Interviewer: What surface does this nanobody cover on its target, a glutathione S-transferase from Chloroflexota?

The target is: MEPHAAPRQFIYHLLPQADWDRARATGIYAPAALAGDGFIHCSTIAQLAGVAERYFAGRADVVILRIDPARLTAPVRYEPSEPGQVFPHLYGALELEAVTESRRLDFDSDGRTLLPAQWRPREKG

The starting nanobody is: QVQLVESGGGSVQAGGSLRLSCAASGSLSILYRFGWYRQAPGKQRELVAAISKEVLTYYADFVKGRFTISRDNAKNTVYLQMNSLKPEDTAVYYCKAVLVLKKDLIRVNLYWGQGTQVTVSS

Structure prediction before any mutation:
Amino acid sequence: MEPHAAPRQFIYHLLPQADWDRARATGIYAPAALAGDGFIHCSTIAQLAGVAERYFAGRADVVILRIDPARLTAPVRYEPSEPGQVFPHLYGALELEAVTESRRLDFDSDGRTLLPAQWRPREKG
Amino acid sequence: QVQLVESGGGSVQAGGSLRLSCAASGSLSILYRFGWYRQAPGKQRELVAAISKEVLTYYADFVKGRFTISRDNAKNTVYLQMNSLKPEDTAVYYCKAVLVLKKDLIRVNLYWGQGTQVTVSS
């Protein structure tokens, strides 16, 4: 990735509050999916609402992490994991110093994901 | 400023043991965590083990009970006891300190040691 000069983008991860609390104790997040799949599933900002609504709808115990890939030791690979989409996969434990922000996952009355305005992507050009 | 000095690297035969040390000095007035990382030639640096200020530990799956991270708070020193060493453990091992300027993760300072070579021959 070093020859690629494109600006780094934040990546996002959704996890249960209890798992976040445990990770904060050690400073390292290594879910069962890392052992099983070999990577942690992450999302771009554009993918985040869809993932939240598909997999976490109605849950009150979920945290969204905003992750700066430049602070990660393990590599991030953009790979297919659903038809027609590539997702960022983190191939190693998440060091919590790479987490720039954490927020509770909330939904509006229509079931749509409520995200901070400053997380919304700027329109391309 | 924080300085980290690793020691204890060297060469051993497979099945052998080494004990790495990482002595921290400087301004350690904020909450922090230590970690051991390794990098083999041509490979990405990878987390091996971490230990919090409260002495809670994390180990990567490849460790499989062979390594133990510990700390001596009086000496500001972190150790990695490496047992049952395998040739695939050959790497430069680095110590990392994470200092959090607030009790959130927004403002951090990261410090790395210069590394110590571990070579495990078959």

Designer: It covers a patch made mostly of helices and loops, including the target's nonpolar Ala25 and Ile28 and its acidic Glu95 and Glu97. Numbering is sequential along each chain and follows no antibody scheme. Nothing here is measured: all structures and effects on binding are a model's predictions.

Interviewer: What does Ser29 to Phe do in the binder's CDR1?

Designer: It is expected to help, and this mutant becomes the baseline, the design that swaps are made on and compared with. Neither side chain keeps a contact with the target. The binder's Leu105 newly rests against target Val99, but nothing at position 29 explains the gain.

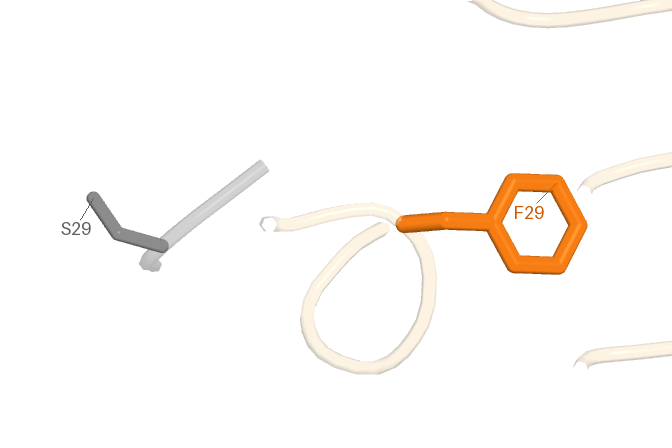
Ser29 to Phe, with the old binder laid onto the new pose: old side chains are gray, new ones orange and target residues blue, though none is near enough to draw here. Here and below, any dashes link polar atoms that lie close in one sampled model; the text counts only contacts that most of the models share.

Interviewer: And Val98 to Arg, in CDR3?

Designer: The modelled interaction gets much weaker. Valine lies against target Glu97, whereas the arginine mutant cannot be placed reliably. The charge looks suitable, so a lack of room is one possible reason.

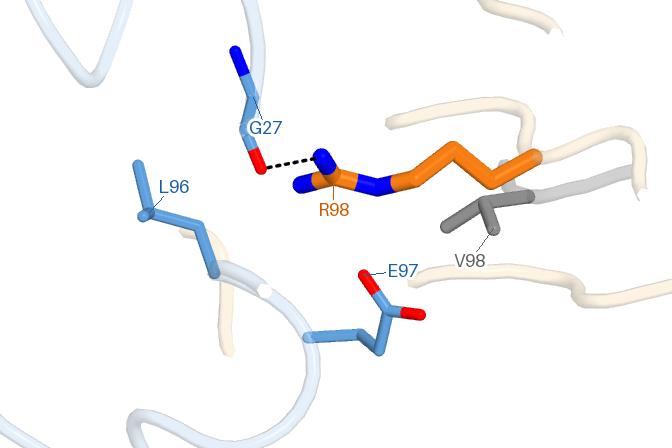
Val98 to Arg, with target Gly27, Leu96 and Glu97.

Interviewer: What about Tyr58 to Phe, in CDR2?

Designer: It is predicted to be tolerated without a gain, so tyrosine stays. Both rings lie against target Ile28 and Ala30, which suggests the hydroxyl adds little.

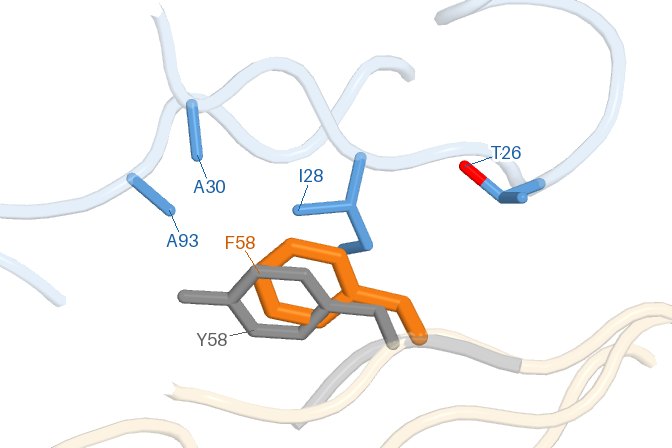
Tyr58 to Phe, with target Thr26, Ile28, Ala30 and Ala93.

Interviewer: How does Val108 to Ala fare in CDR3?

Designer: The mutant is about as likely to bind, by the model, and is not kept. Valine sits against target Glu97 while alanine only grazes it, so that contact seems dispensable.

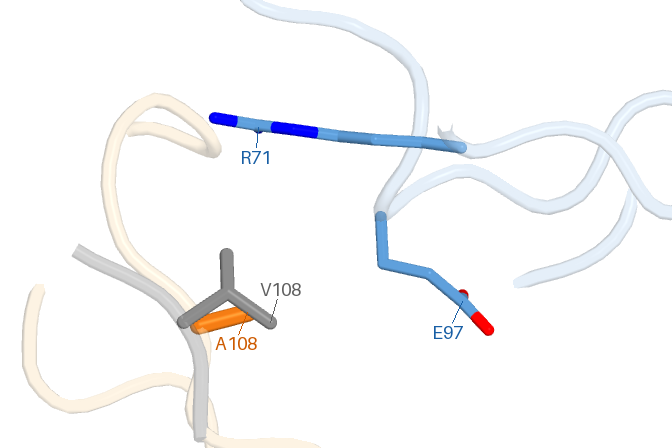
Val108 to Ala, with target Arg71 and Glu97.

Interviewer: And Asp104 to Pro, in the same loop?

Designer: That is expected to hurt. Aspartate brushes target Val99, Thr100 and Glu101, and proline holds no lasting contact. Since so little contact is lost, the cost may come from proline restricting the loop's backbone.

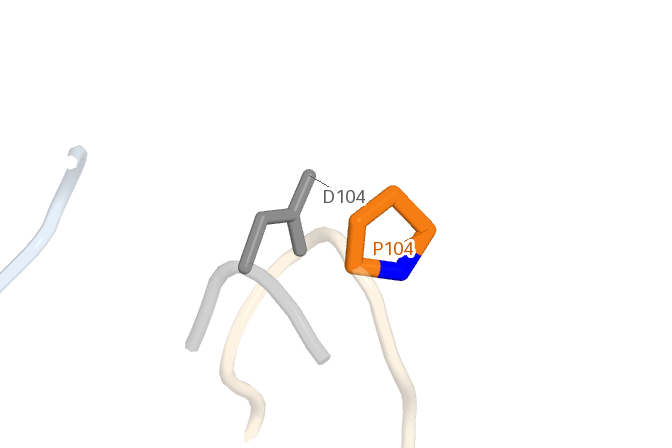
Asp104 to Pro, with no target residue near enough to draw.

Interviewer: What if Arg33 to Thr in CDR1 comes with Leu105 to Trp in CDR3?

Designer: The pair is predicted to destabilize the complex. Arg33 lies on target Gly27 and forms a salt bridge with Glu97, while threonine only skims Thr26. Tryptophan trades leucine's contact with target Val99 for Arg24, Gly27 and Leu96, and hydrogen bonds to the Arg24 backbone.

Binder Ile106 gains target Thr100, but the binder's Ala50 leaves Ile28, its Val98 leaves Glu97, and its Lys96 loses a salt bridge to Glu95. The new packing apparently cannot repay those losses, though neither swap can be blamed alone.

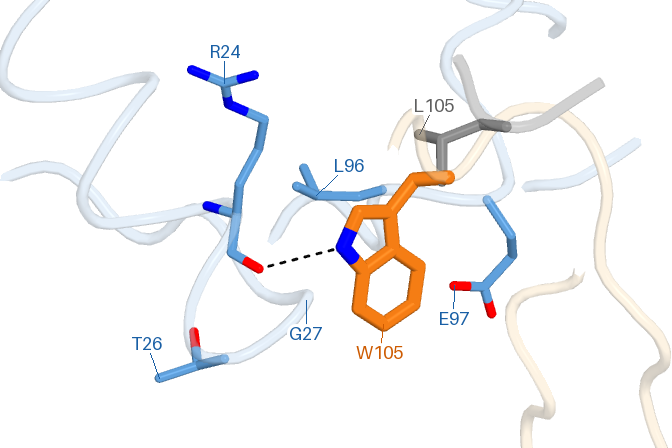
Leu105 to Trp, with the old binder laid onto the new pose, beside target Arg24, Gly27, Leu96 and Glu97.

Interviewer: And Arg33 to Ser, with Leu110 to Lys in CDR3?

Designer: This mutant is far less likely to bind, by the model. Serine gives up target Gly27 and Glu97 for a faint touch on Thr26. Lysine scarcely reaches Glu97, where leucine sits snugly, so the new charge does not appear to replace the old. Target Glu95 also loses its packing with binder Tyr37 and its salt bridge with binder Lys96.

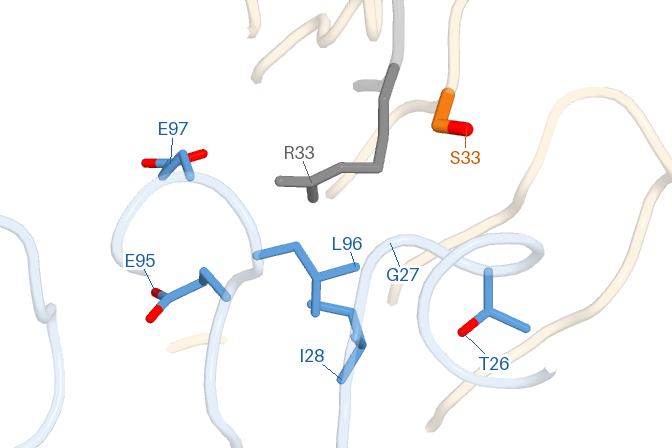
Arg33 to Ser, with target Thr26, Gly27, Glu95 and Glu97.

Interviewer: What does Lys96 to Asn do, at the base of CDR3?

Designer: It is predicted to be very damaging. Lysine pairs with both target Glu95 and Glu97, while the shorter, neutral asparagine holds neither, and binder Leu110 comes off Glu97 too. As a lone swap, it is good evidence that these salt bridges anchor the modelled interface.

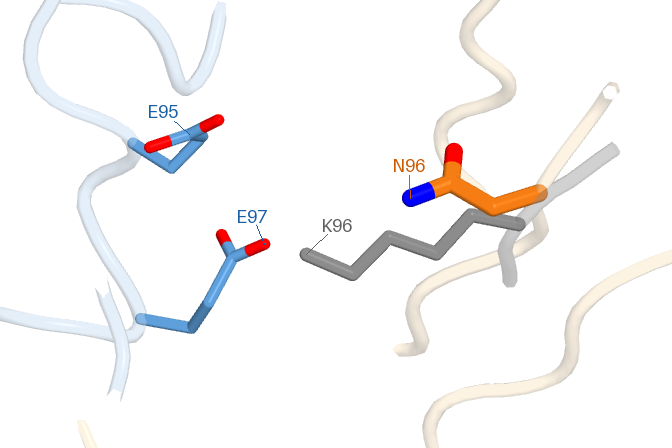
Lys96 to Asn, with target Glu95 and Glu97.

Interviewer: How about Arg33 to Met with Tyr58 to Ile?

Designer: Together they are expected to hurt badly. Methionine lies against target Gly27 and Ile28 but has no charge to offer Glu97. Isoleucine keeps target Ile28 and loses Ala30. The binder's Lys96 again parts from Glu95, and its Val98 from Glu97. Lost charge pairing is a plausible cause, though the missing ring may contribute.

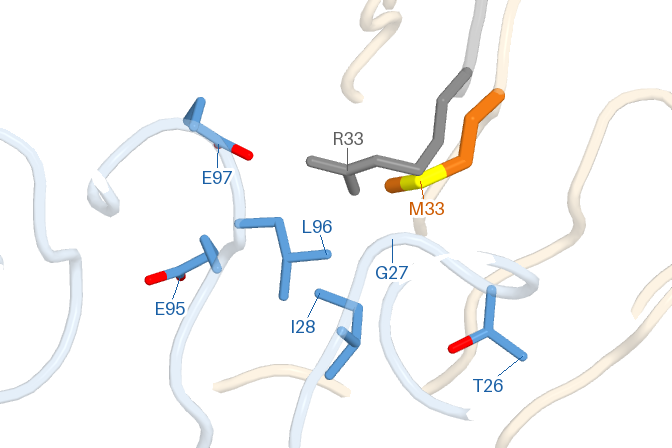
Arg33 to Met, with target Gly27, Ile28, Glu95 and Glu97.

Interviewer: And Val98 to Lys with Asp104 to Asn?

Designer: They are predicted to destabilize the complex severely. The baseline meets target Glu97 through Val98 and brushes the target's Val99 to Glu101 stretch through Asp104, but the mutant's placement is too uncertain to read. The result resembles that of arginine at 98, although the second swap prevents a firm attribution.

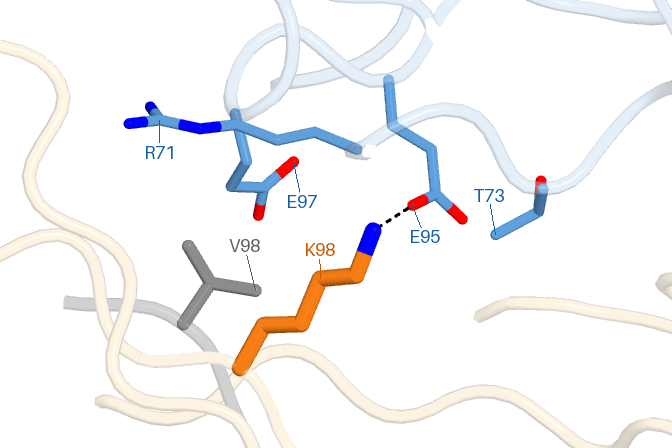
Val98 to Lys, with target Arg71, Thr73, Glu95 and Glu97.

Interviewer: What comes of Ala50 to Leu in CDR2, plus Leu105 to Arg?

Designer: The modelled interaction gets weaker. Position 50 meets target Ile28 either way. Arginine at 105 loses leucine's contact with target Val99 and lies near target Arg66, so repulsion may contribute, as may the extra bulk at 50.

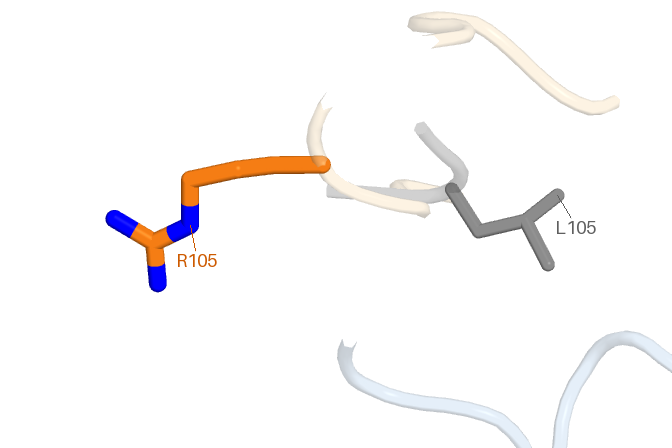
Leu105 to Arg, with the old binder laid onto the new pose and no target residue near enough to draw.

Interviewer: And Leu56 to Asn, in CDR2?

Designer: That is predicted to stabilize the complex, and it joins Phe29 in the baseline. Leucine simply rests on target Ala25. Asparagine keeps that contact, adds Thr26 and hydrogen bonds to the Ala25 backbone, as binder Ser52 now does too. Exposed backbone can offer polar partners even at a nonpolar residue, which probably explains the gain.

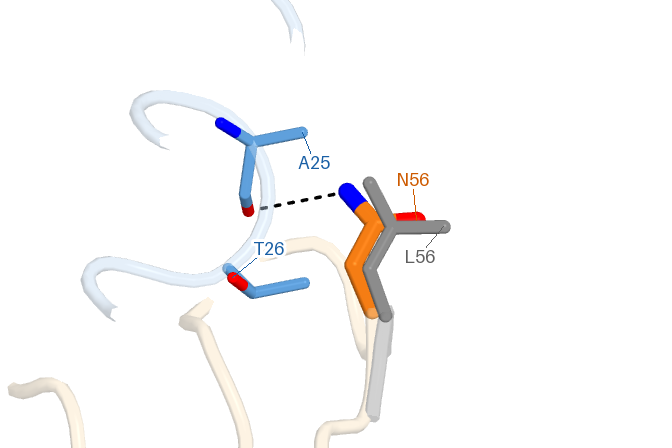
Leu56 to Asn, with target Ala25 and Thr26.

Interviewer: What about Ala50 to Val?

Designer: It is expected to make little difference, so alanine stays. Both touch target Ile28, and binder Tyr58 picks up target Thr26 without evident benefit.

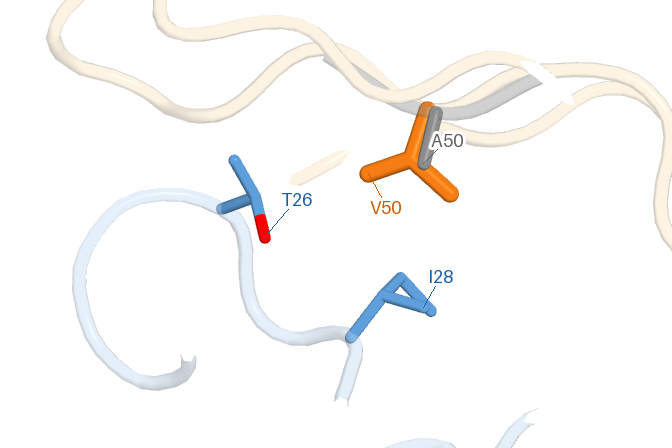
Ala50 to Val, with target Thr26 and Ile28.

Interviewer: And Leu105 to Thr?

Designer: The modelled interaction stays about level, and the baseline keeps leucine. Leucine now lies against target Trp20 and Val99. Threonine retains Val99, hydrogen bonds to the backbone of target Val99 and Thr100, and bonds through its own backbone to target Arg71. These bonds may only offset the lost packing and the cost of shedding water.

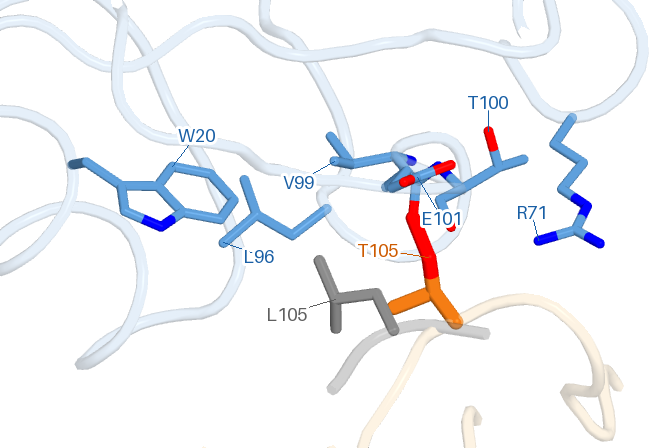
Leu105 to Thr, with target Trp20, Arg71, Val99 and Thr100.

Interviewer: How do Val108 to Gly and Leu110 to Phe fare together?

Designer: The pair is predicted to be advantageous, and both enter the baseline. Position 108 exchanges its contact with target Glu97 for a backbone hydrogen bond to target Arg71. Phenylalanine keeps leucine's hold on Glu97 and also covers Arg71, whose flat charged group suits an aromatic ring.

Binder Leu105 leaves target Val99, while binder Ile106 settles against it and binder Arg107 bonds to it backbone to backbone. Glycine may let the loop rearrange, but the credit cannot be divided.

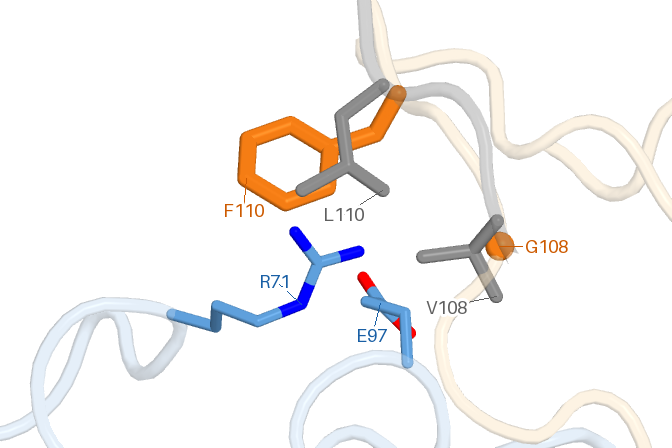
Val108 to Gly and Leu110 to Phe, with target Arg71 and Glu97.

Interviewer: What does Val98 to Arg do on this baseline?

Designer: It makes binding far less likely, by the model. Valine still lies against target Glu97, and the mutant again has no trustworthy placement. The changes nearby do not seem to make room for arginine.

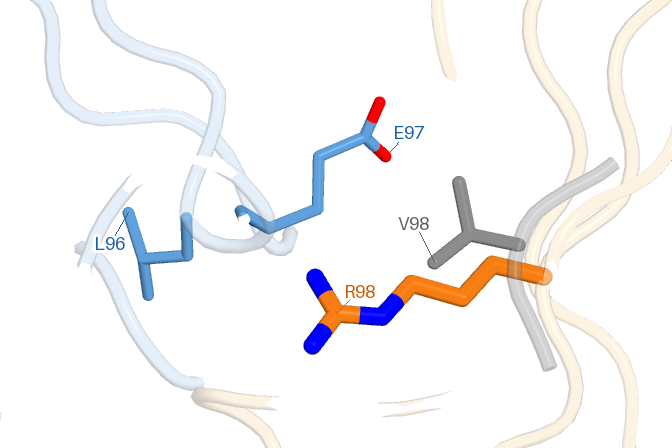
Val98 to Arg, with target Leu96 and Glu97.

Interviewer: And Tyr58 to Arg with Val98 to Ile?

Designer: That combination is predicted to be highly damaging. Arginine keeps tyrosine's contacts with target Thr26 and Ile28, and replaces packing against Ala30 with a hydrogen bond to its backbone. Isoleucine meets target Glu97 as valine does. These modest changes do not explain so large a loss, and either swap could be responsible.

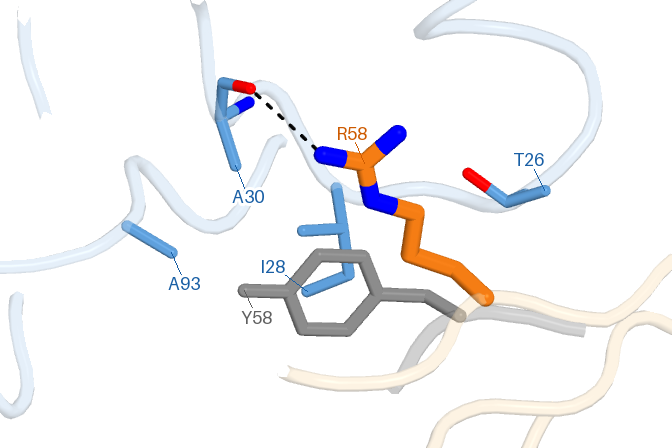
Tyr58 to Arg, with target Thr26, Ile28, Ala30 and Ala93.

Interviewer: Which design comes out best overall?

Designer: The one carrying Ser29 to Phe, Leu56 to Asn, Val108 to Gly and Leu110 to Phe. By the model, it is far more likely to bind than the starting nanobody, and its interface is predicted with confidence.

Its sequence is: QVQLVESGGGSVQAGGSLRLSCAASGSLFILYRFGWYRQAPGKQRELVAAISKEVNTYYADFVKGRFTISRDNAKNTVYLQMNSLKPEDTAVYYCKAVLVLKKDLIRGNFYWGQGTQVTVSS

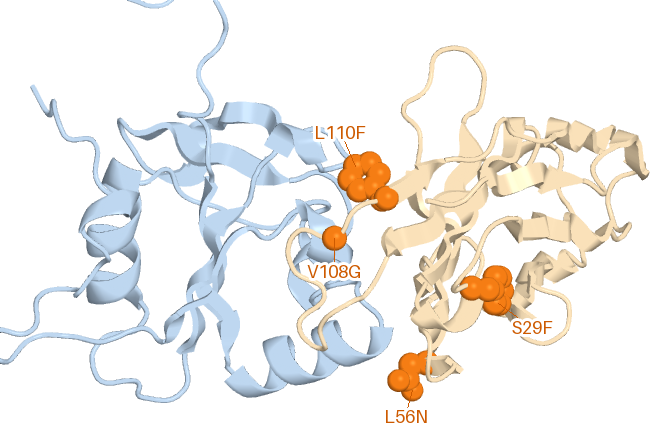
The whole final complex, with the target pale blue, the binder pale orange and the side chains that differ from the start as orange spheres.

Interviewer: So what does this target want from a binder?

Designer: The predictions favor long, positive side chains at binder positions 96 and 33, with Lys96 bridging target Glu95 and Glu97 and Arg33 joining it on Glu97. The case for lysine is cleaner, since Arg33 only changes alongside other swaps. Next to them, position 98 does best as a compact valine.

Around that center, they favor an aromatic ring at binder position 58 over target Ile28 and Ala30, a small residue at 50, and asparagine at 56 to bond with the target's Ala25 backbone. In CDR3, Gly108 and Phe110 together engage target Arg71. Binder Phe29 is favored for no clear structural reason. The framework's Tyr37, Gln44, Arg45 and Leu47 also touch the target, but their preferences are untested.

The predictions argue against removing the charges at binder positions 33 and 96, putting a long positive side chain at 98, or placing proline at 104. Even on an acidic patch, positive charge appears to help only where it fits.